Mutating a nanobody against a Desulfosarcina nucleotidyltransferase domain protein

The starting design is a nanobody (VHH) of 116 residues, and modeling finds no reliable way for it to sit on its target, a polymerase beta nucleotidyltransferase domain-containing protein from Desulfosarcina. All structures and outcomes described here are computed, and none comes from an experiment.

Target sequence: MTDLQEKIGSYFKSREEVVAIYLYGSHASGKERHYSDVDVGIVLRHRFLQQAFELQSQYMTGLGRLLRKEVHTVVLNTAGELLLKQVFSKGIVICINDEDAFRRFRMNRYAMISDFGYYLKMTQSGFRRKIIEEGHHG

Starting nanobody: EVQLVESGGGLVQAGGSLRLFCAASGFTVSDYVVAWLRQAPGKRREWVALIFTDGDAFYADSVKDRFTISRDNAKNTVSLQMNSLKPEDTAIYFCARMSPDEEPLWGQGTQVTVSS

Modelled complex:
Amino acid sequence: MTDLQEKIGSYFKSREEVVAIYLYGSHASGKERHYSDVDVGIVLRHRFLQQAFELQSQYMTGLGRLLRKEVHTVVLNTAGELLLKQVFSKGIVICINDEDAFRRFRMNRYAMISDFGYYLKMTQSGFRRKIIEEGHHG
Amino acid sequence: EVQLVESGGGLVQAGGSLRLFCAASGFTVSDYVVAWLRQAPGKRREWVALIFTDGDAFYADSVKDRFTISRDNAKNTVSLQMNSLKPEDTAIYFCARMSPDEEPLWGQGTQVTVSS
């Protein structure tokens, strides 16, 4: 885990509103340059989604100061398919505050955006089916 | 050039164990979500287990606590340890490389037969 990843992880660790954090973009793929933006994806706990804009802005400002870099933050709970494909294909999970919530989020969103989702719907437990249906709004 | 090859299938008595292997060539297995699926005669293909790039693993309810998926990055393989096998586990087992923005890459499959 790089120094950048450790700083981001520490910033988000134990926050009540945060389920998990992804690093994506050039810093996740190892193609970063010293001037590259830092792309951070945030999985929020459901009850904090109404505060997403405020939280996203606070994280951008706080991480920007901590890292001395331009930081782009996005809440993944409502992210579009194109961004989620990028995050799940090339992103790195750097912080997990709630493992059960994260596992449910990850499977639900992965199933929604991939051809694999067809097989998950056919053979999945009732629990996973319910999560997929409830996550339809995103 | 890019392919997956399954091995380790065979005939085993109920209650026995088998370990399946999925060898990848032409790509790095740890860069992808890899899954095991199975297809019994006359049935549709169903997922069994998958492993995300960070090593987190998920299982279908029918095999949970009996099967374990794991990855060996040095050998560029994914394996499926199958314990406490039942006749209903009889199927052709496939490994697949999954990506949300690419079509799945499938292996040819390996037969597992569990006799009572």

Residues are numbered sequentially along each chain, not by an antibody scheme. Every mutation is in the nanobody, and each step is compared with the baseline, the best design up to that point.

The first step models Val33His in CDR1, and it appears to impair binding. Histidine is larger and more polar than valine, but neither version settles into a dependable pose, so no contacts explain the difference. The starting design remains the baseline.

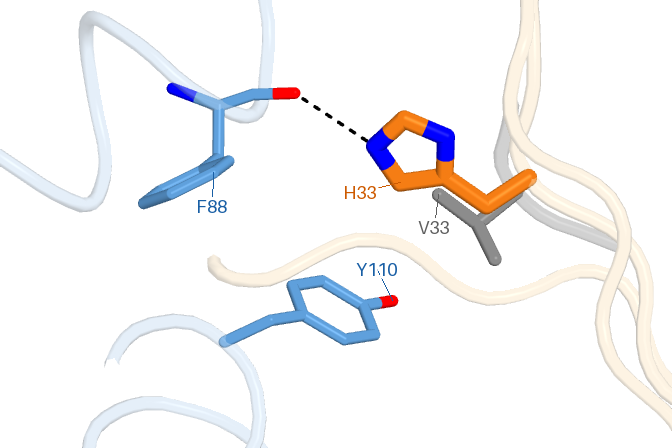
Val33His near target Phe88 and Tyr110, with the old side chain in gray, the new one in orange and the target's residues in blue. The close-ups each come from a single predicted structure, whose polar contacts are dashed; the text follows the consensus of the predictions, so the two can differ.

With Pro100Phe in CDR3, the binder is predicted to hold the target more firmly. The proline version has no defined placement, whereas the phenylalanine lies against target Lys85, Phe88, Tyr110, Ile113 and Ser114. Aromatic rings, an isoleucine and the hydrocarbon stem of a lysine make a largely nonpolar patch, and covering it probably gives the nanobody an anchor. Phe100 joins the baseline.

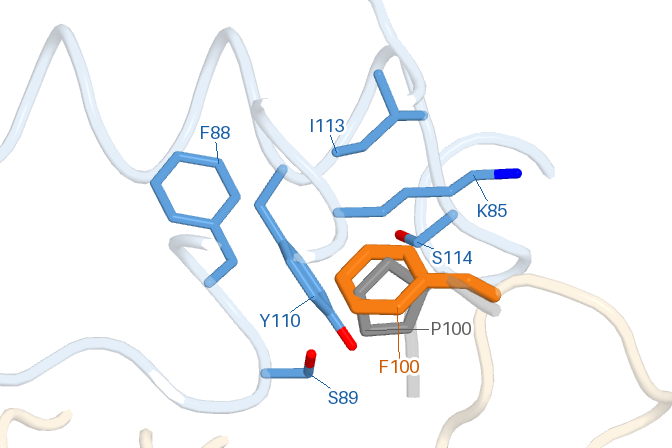
Pro100Phe with target Lys85, Phe88, Ser89, Tyr110, Ile113 and Ser114.

The binder with Leu50Phe in CDR2 is a much weaker predicted hit than the baseline. Leu50 rests on target Met107 and Phe116, and with phenylalanine there the model can no longer place the nanobody with confidence. Both side chains are hydrophobic, so the likely problem is shape: a broad, rigid ring may not fit where a branched chain does. Leucine stays.

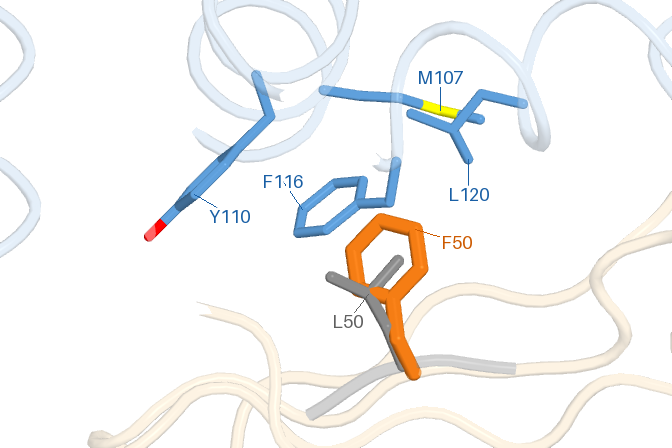
Leu50Phe with target Met107, Tyr110, Phe116 and Leu120.

Once Phe100Ser is in the sequence, predicted affinity is far lower. The CDR3 ring that covers the target's patch around Phe88, Tyr110 and Ile113 gives way to a small polar side chain, and the pose becomes uncertain again. This suggests that the earlier gain came from adding nonpolar bulk, and that simply removing proline is not enough. Phe100 is retained.

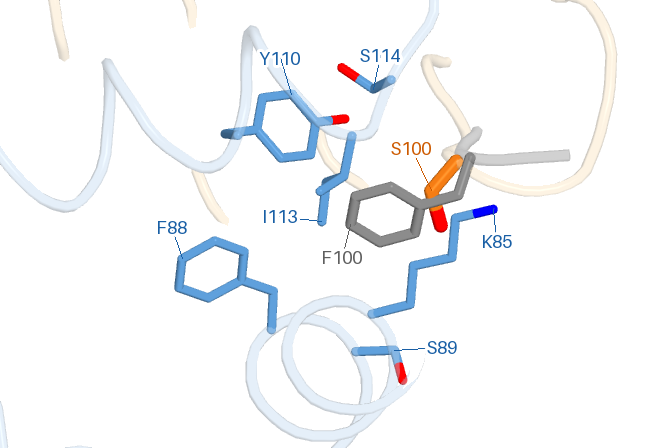
Phe100Ser with target Lys85, Phe88, Ser89, Tyr110, Ile113 and Ser114.

The next step models Phe58Tyr in CDR2, and it appears to enhance binding. The phenylalanine lies against target Arg103 and Met107. Tyrosine keeps that packing and adds hydrogen bonds to the target's Arg103 backbone and to Arg106. The added hydroxyl seems to find polar partners without disturbing the ring, which is the usual appeal of this substitution. Tyr58 is carried forward with Phe100.

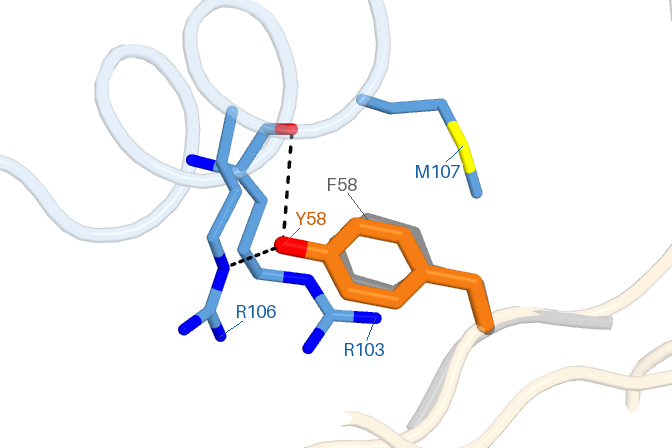
Phe58Tyr with target Arg103, Arg106 and Met107.

With Leu50Tyr, the binder is expected to hold the target much less firmly. In the current baseline this CDR2 leucine touches target Phe116, while the tyrosine variant has no trustworthy pose. Two aromatic replacements have now fared badly here, pointing to a space too tight for a ring, with or without a hydroxyl. The baseline is unchanged.

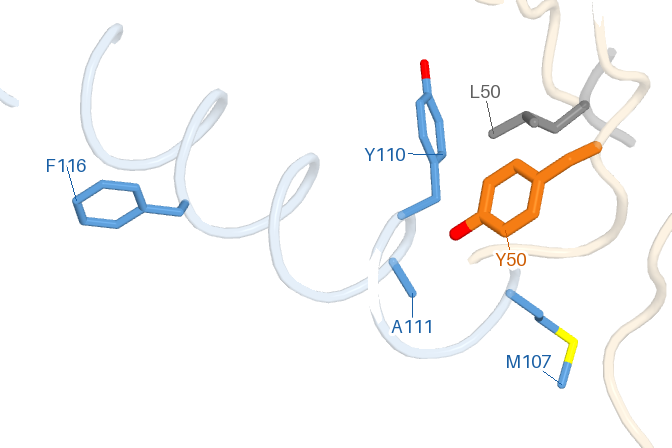
Leu50Tyr with target Met107, Tyr110, Ala111 and Phe116.

The binder with Ala57Glu in CDR2 is a weaker predicted hit than the baseline. Position 57 hydrogen bonds to target Arg103 through its backbone, which alanine and glutamate do equally, and the new carboxylate finds no partner. Elsewhere, the nanobody's Leu37 comes to rest on target Phe116. These contacts do not account for the decline, and the mutation is set aside.

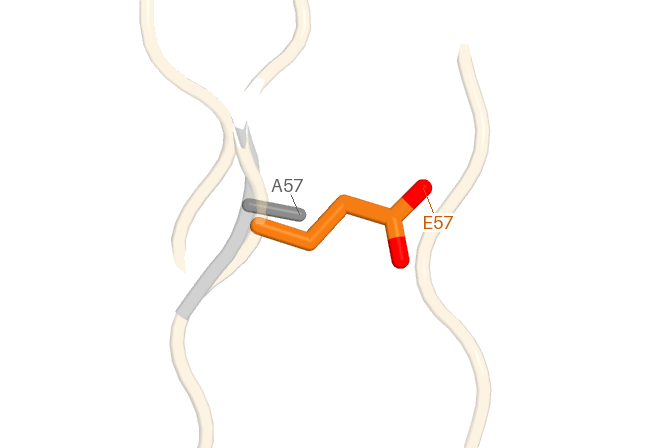
Ala57Glu, with no target residue near enough to be drawn.

Once Asp54Leu in CDR2 and Ser99Arg in CDR3 are both in the sequence, computed affinity is far lower. In the baseline, Asp54 forms a salt bridge with target Arg106, and Ser99 only grazes target Ser114 and Asp115. The double mutant has no reliable pose. Losing the charge pair could be responsible, as could forcing a long arginine into the place of a serine, and this step cannot separate the two. Neither is kept.

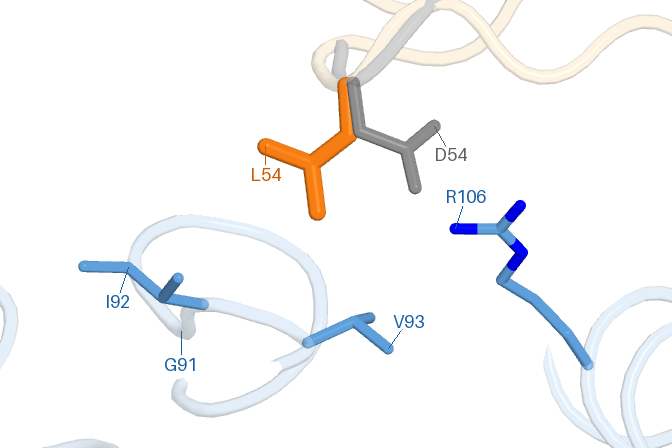
Asp54Leu, with the variant laid onto the earlier design's pose, beside target Gly91, Ile92, Val93 and Arg106.

Modeled next is Asp54Glu, which appears to impair binding severely. Glutamate preserves the salt bridge to target Arg106, but its neighbors suffer: the nanobody's Asp56 and the backbone of Ala57 both let go of target Arg103, and Leu50 leaves target Phe116. New packing by nanobody Leu37, Arg45 and Met98, on target Phe116, Tyr119 and Tyr110 respectively, does not compensate. One extra methylene may be enough to push CDR2 out of position, even with the charge preserved. Asp54 stays.

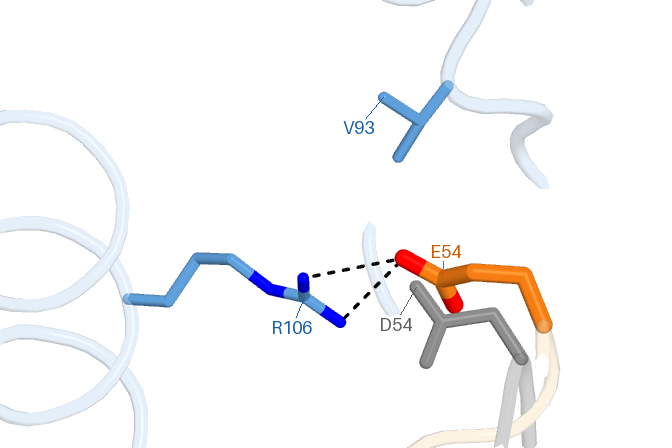
Asp54Glu with target Val93 and Arg106.

With Phe52Tyr and Asp56Gln together in CDR2, the binder is predicted to hold the target far less firmly. Before the change, Phe52 lies against target Arg106 and Tyr110, and Asp56 makes salt bridges with target Arg103 and Arg106. Afterward no dependable placement is found. A neutral glutamine cannot offer that charge pairing, and the tyrosine hydroxyl may lack room, but either could be the cause. Both are dropped.

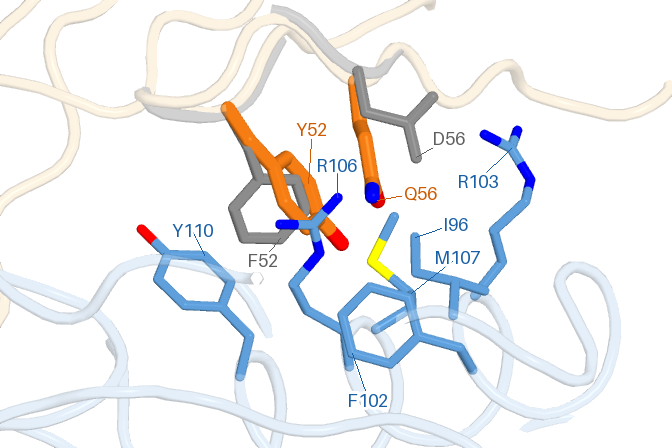
Phe52Tyr and Asp56Gln, with the variant laid onto the earlier design's pose, beside target Ile96, Phe102, Arg103, Arg106, Met107 and Tyr110.

The binder with Thr53Val in CDR2 and Phe100Leu in CDR3 is a predicted hit comparable to the baseline. Position 53 has no lasting contact with the target as either residue. Leu100 covers the same target residues as phenylalanine and adds a backbone hydrogen bond to target Lys85, while the pose shifts and nanobody Arg45 meets target Tyr119. Although the mutations come as a pair, the preserved packing suggests that the patch can accept a sizable aliphatic side chain too. With no clear gain, the baseline stands.

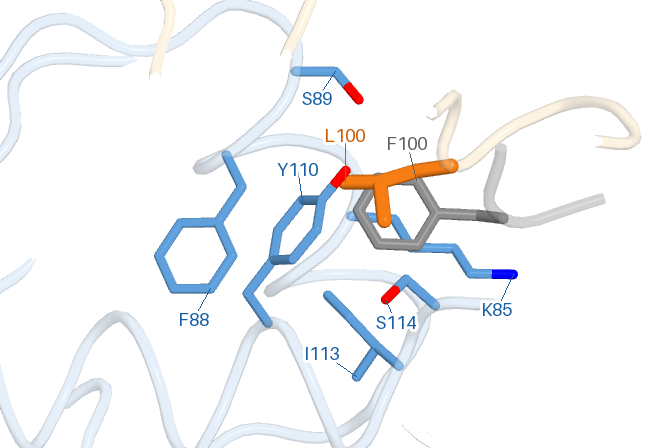
Phe100Leu with target Lys85, Phe88, Ser89, Tyr110, Ile113 and Ser114.

Once Asp54Gln is in CDR2, expected affinity is lower. The salt bridge to target Arg106 becomes a hydrogen bond, and the glutamine also bonds to the backbone of target Phe88 and Gly91. The pose moves, bringing nanobody Ala35 and Leu37 onto target Phe116 and Arg45 onto target Tyr119, but Asp56 and Ala57 again lose target Arg103. Glutamine and glutamate are similar in length and cost the same Arg103 contacts, so the short reach of aspartate probably matters. It stays in the baseline.

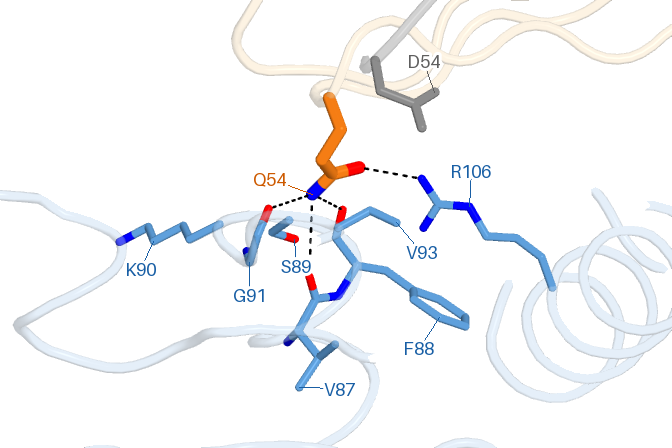
Asp54Gln with target Val87, Phe88, Ser89, Lys90, Gly91, Val93 and Arg106.

This step models Asp56Arg in CDR2, and it appears to impair binding greatly. The aspartate pairs with target Arg103 and Arg106, whereas the arginine variant cannot be placed with confidence. A bulky positive side chain facing two arginines would plausibly turn attraction into repulsion. Together with the variant containing Gln56, this suggests a need for negative charge here, and Asp56 is kept.

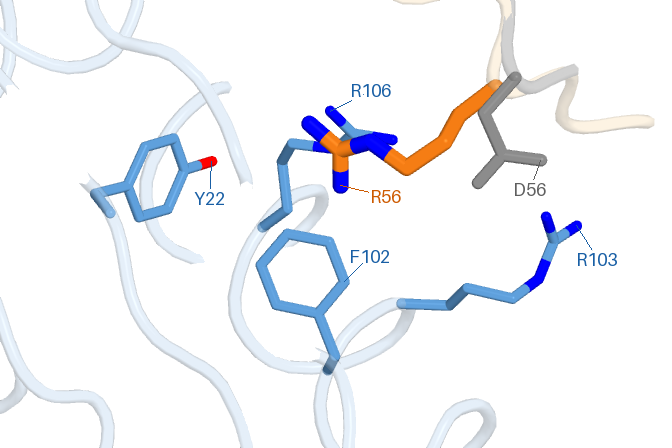
Asp56Arg, with the variant laid onto the earlier design's pose, beside target Tyr22, Phe102, Arg103 and Arg106.

With Ala57Glu in CDR2 and Met98Ser in CDR3, the binder is predicted to hold the target more firmly. Position 57 keeps its backbone bond to target Arg103. Where Met98 only leans on target Phe116, Ser98 packs against Phe116 and Tyr110 and hydrogen bonds to the target's Tyr110 and Asp115. Nanobody Trp47 and Leu50 leave target Phe116 as Ala35 arrives there, while Trp47 reaches target Thr123 and Arg45 reaches target Tyr119.

Ala57Glu alone did worse on this same baseline, so the serine is the likely source of the gain, perhaps because a small polar residue lets CDR3 settle closer. Ser98 is never tested without Glu57, and both enter the baseline.

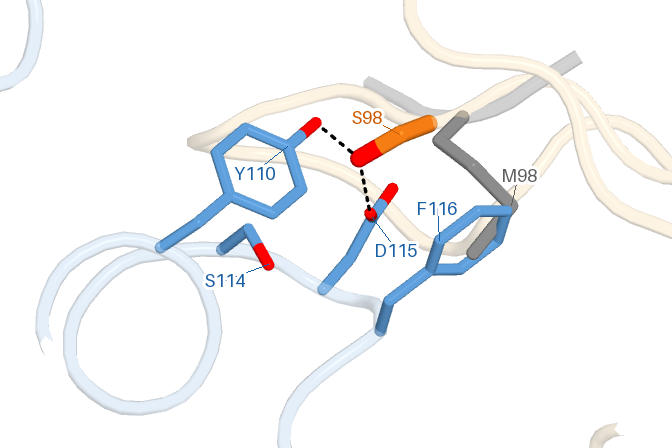
Met98Ser with target Tyr110, Ser114, Asp115 and Phe116.

The binder with Pro104Ser in CDR3 is a weaker predicted hit than the baseline. Proline rests on target Asp115 and Phe116, and serine trades that packing for backbone and side-chain hydrogen bonds to Asp115. Meanwhile nanobody Ser99 loses a hydrogen bond to Asp115, Ser98 stops packing on target Tyr110, and Tyr58 loses its bond to the target's Arg103 backbone. The rigid proline ring may hold CDR3 in a shape worth more than the new bonds. Pro104 remains.

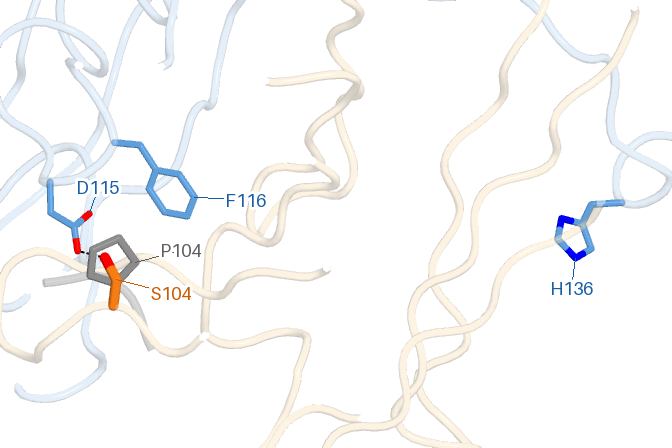
Pro104Ser with target Asp115, Phe116 and His136.

Once Ile51Met is in CDR2, predicted affinity is essentially unchanged. Neither side chain makes a persistent contact with the target, although the neighboring Leu50 picks up target Phe116 and Leu120. Exchanging one hydrophobic residue for another away from the contact surface seems to matter little, and the baseline keeps Ile51.

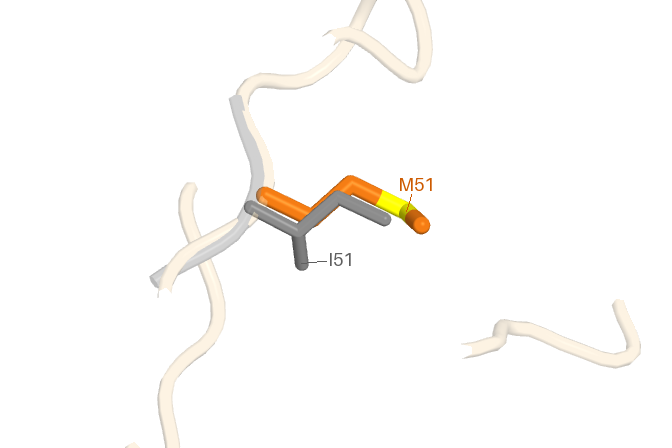
Ile51Met, with no target residue close enough to be shown.

Modeled here are Phe52Leu in CDR2 and Phe100His in CDR3, and together they appear to impair binding severely. In the baseline, Phe52 lies on target Arg106 and Tyr110, and Phe100 covers target Lys85, Phe88, Ser89, Tyr110, Ile113 and Ser114. The variant has no reliable pose. Leucine gives up a flat aromatic face and histidine brings polarity to a nonpolar patch, but their shares of the loss are unknown. Neither is adopted.

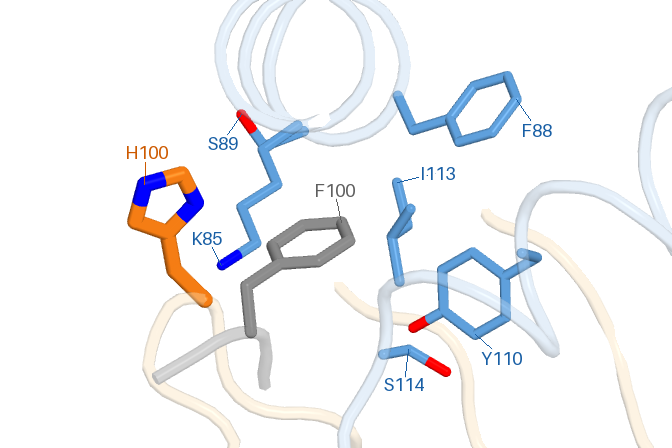
Phe100His, with the variant laid onto the earlier design's pose, beside target Lys85, Phe88, Ser89, Tyr110, Ile113 and Ser114.

The best design overall carries Ala57Glu, Phe58Tyr, Met98Ser and Pro100Phe. It is predicted to bind far better than the start, and its modeled interface is moderately confident.

Final nanobody: EVQLVESGGGLVQAGGSLRLFCAASGFTVSDYVVAWLRQAPGKRREWVALIFTDGDEYYADSVKDRFTISRDNAKNTVSLQMNSLKPEDTAIYFCARSSFDEEPLWGQGTQVTVSS

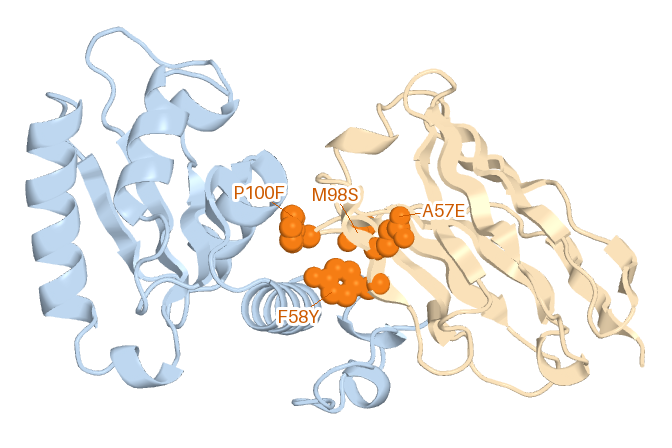
The whole final complex, with the target in pale blue, the nanobody in pale orange and the side chains that differ from the start as orange spheres.

For this target, the predictions favor a sizable hydrophobic side chain at nanobody position 100, covering the helical patch of target Phe88, Tyr110 and Ile113. Phenylalanine serves, and leucine appears to do so as well. They also favor aspartates at nanobody positions 54 and 56 facing the target's arginines, with both reaching Arg106 and Asp56 also reaching Arg103. Alongside them, nanobody Phe52 supplies packing, and Tyr58 combines packing with hydrogen bonding.

At the target's Asp115 and Phe116 loop, the models prefer small polar residues at nanobody positions 98 and 99, supported by Pro104. In the final pose, nanobody Asp101 also pairs with target Lys85, and framework residues Leu37, Arg45, Trp47 and Trp106 gather around target Tyr119, though none of these was mutated. The predictions argue against aromatic rings at nanobody position 50, longer side chains at 54, positive charge at 56, and serine at 100 or 104.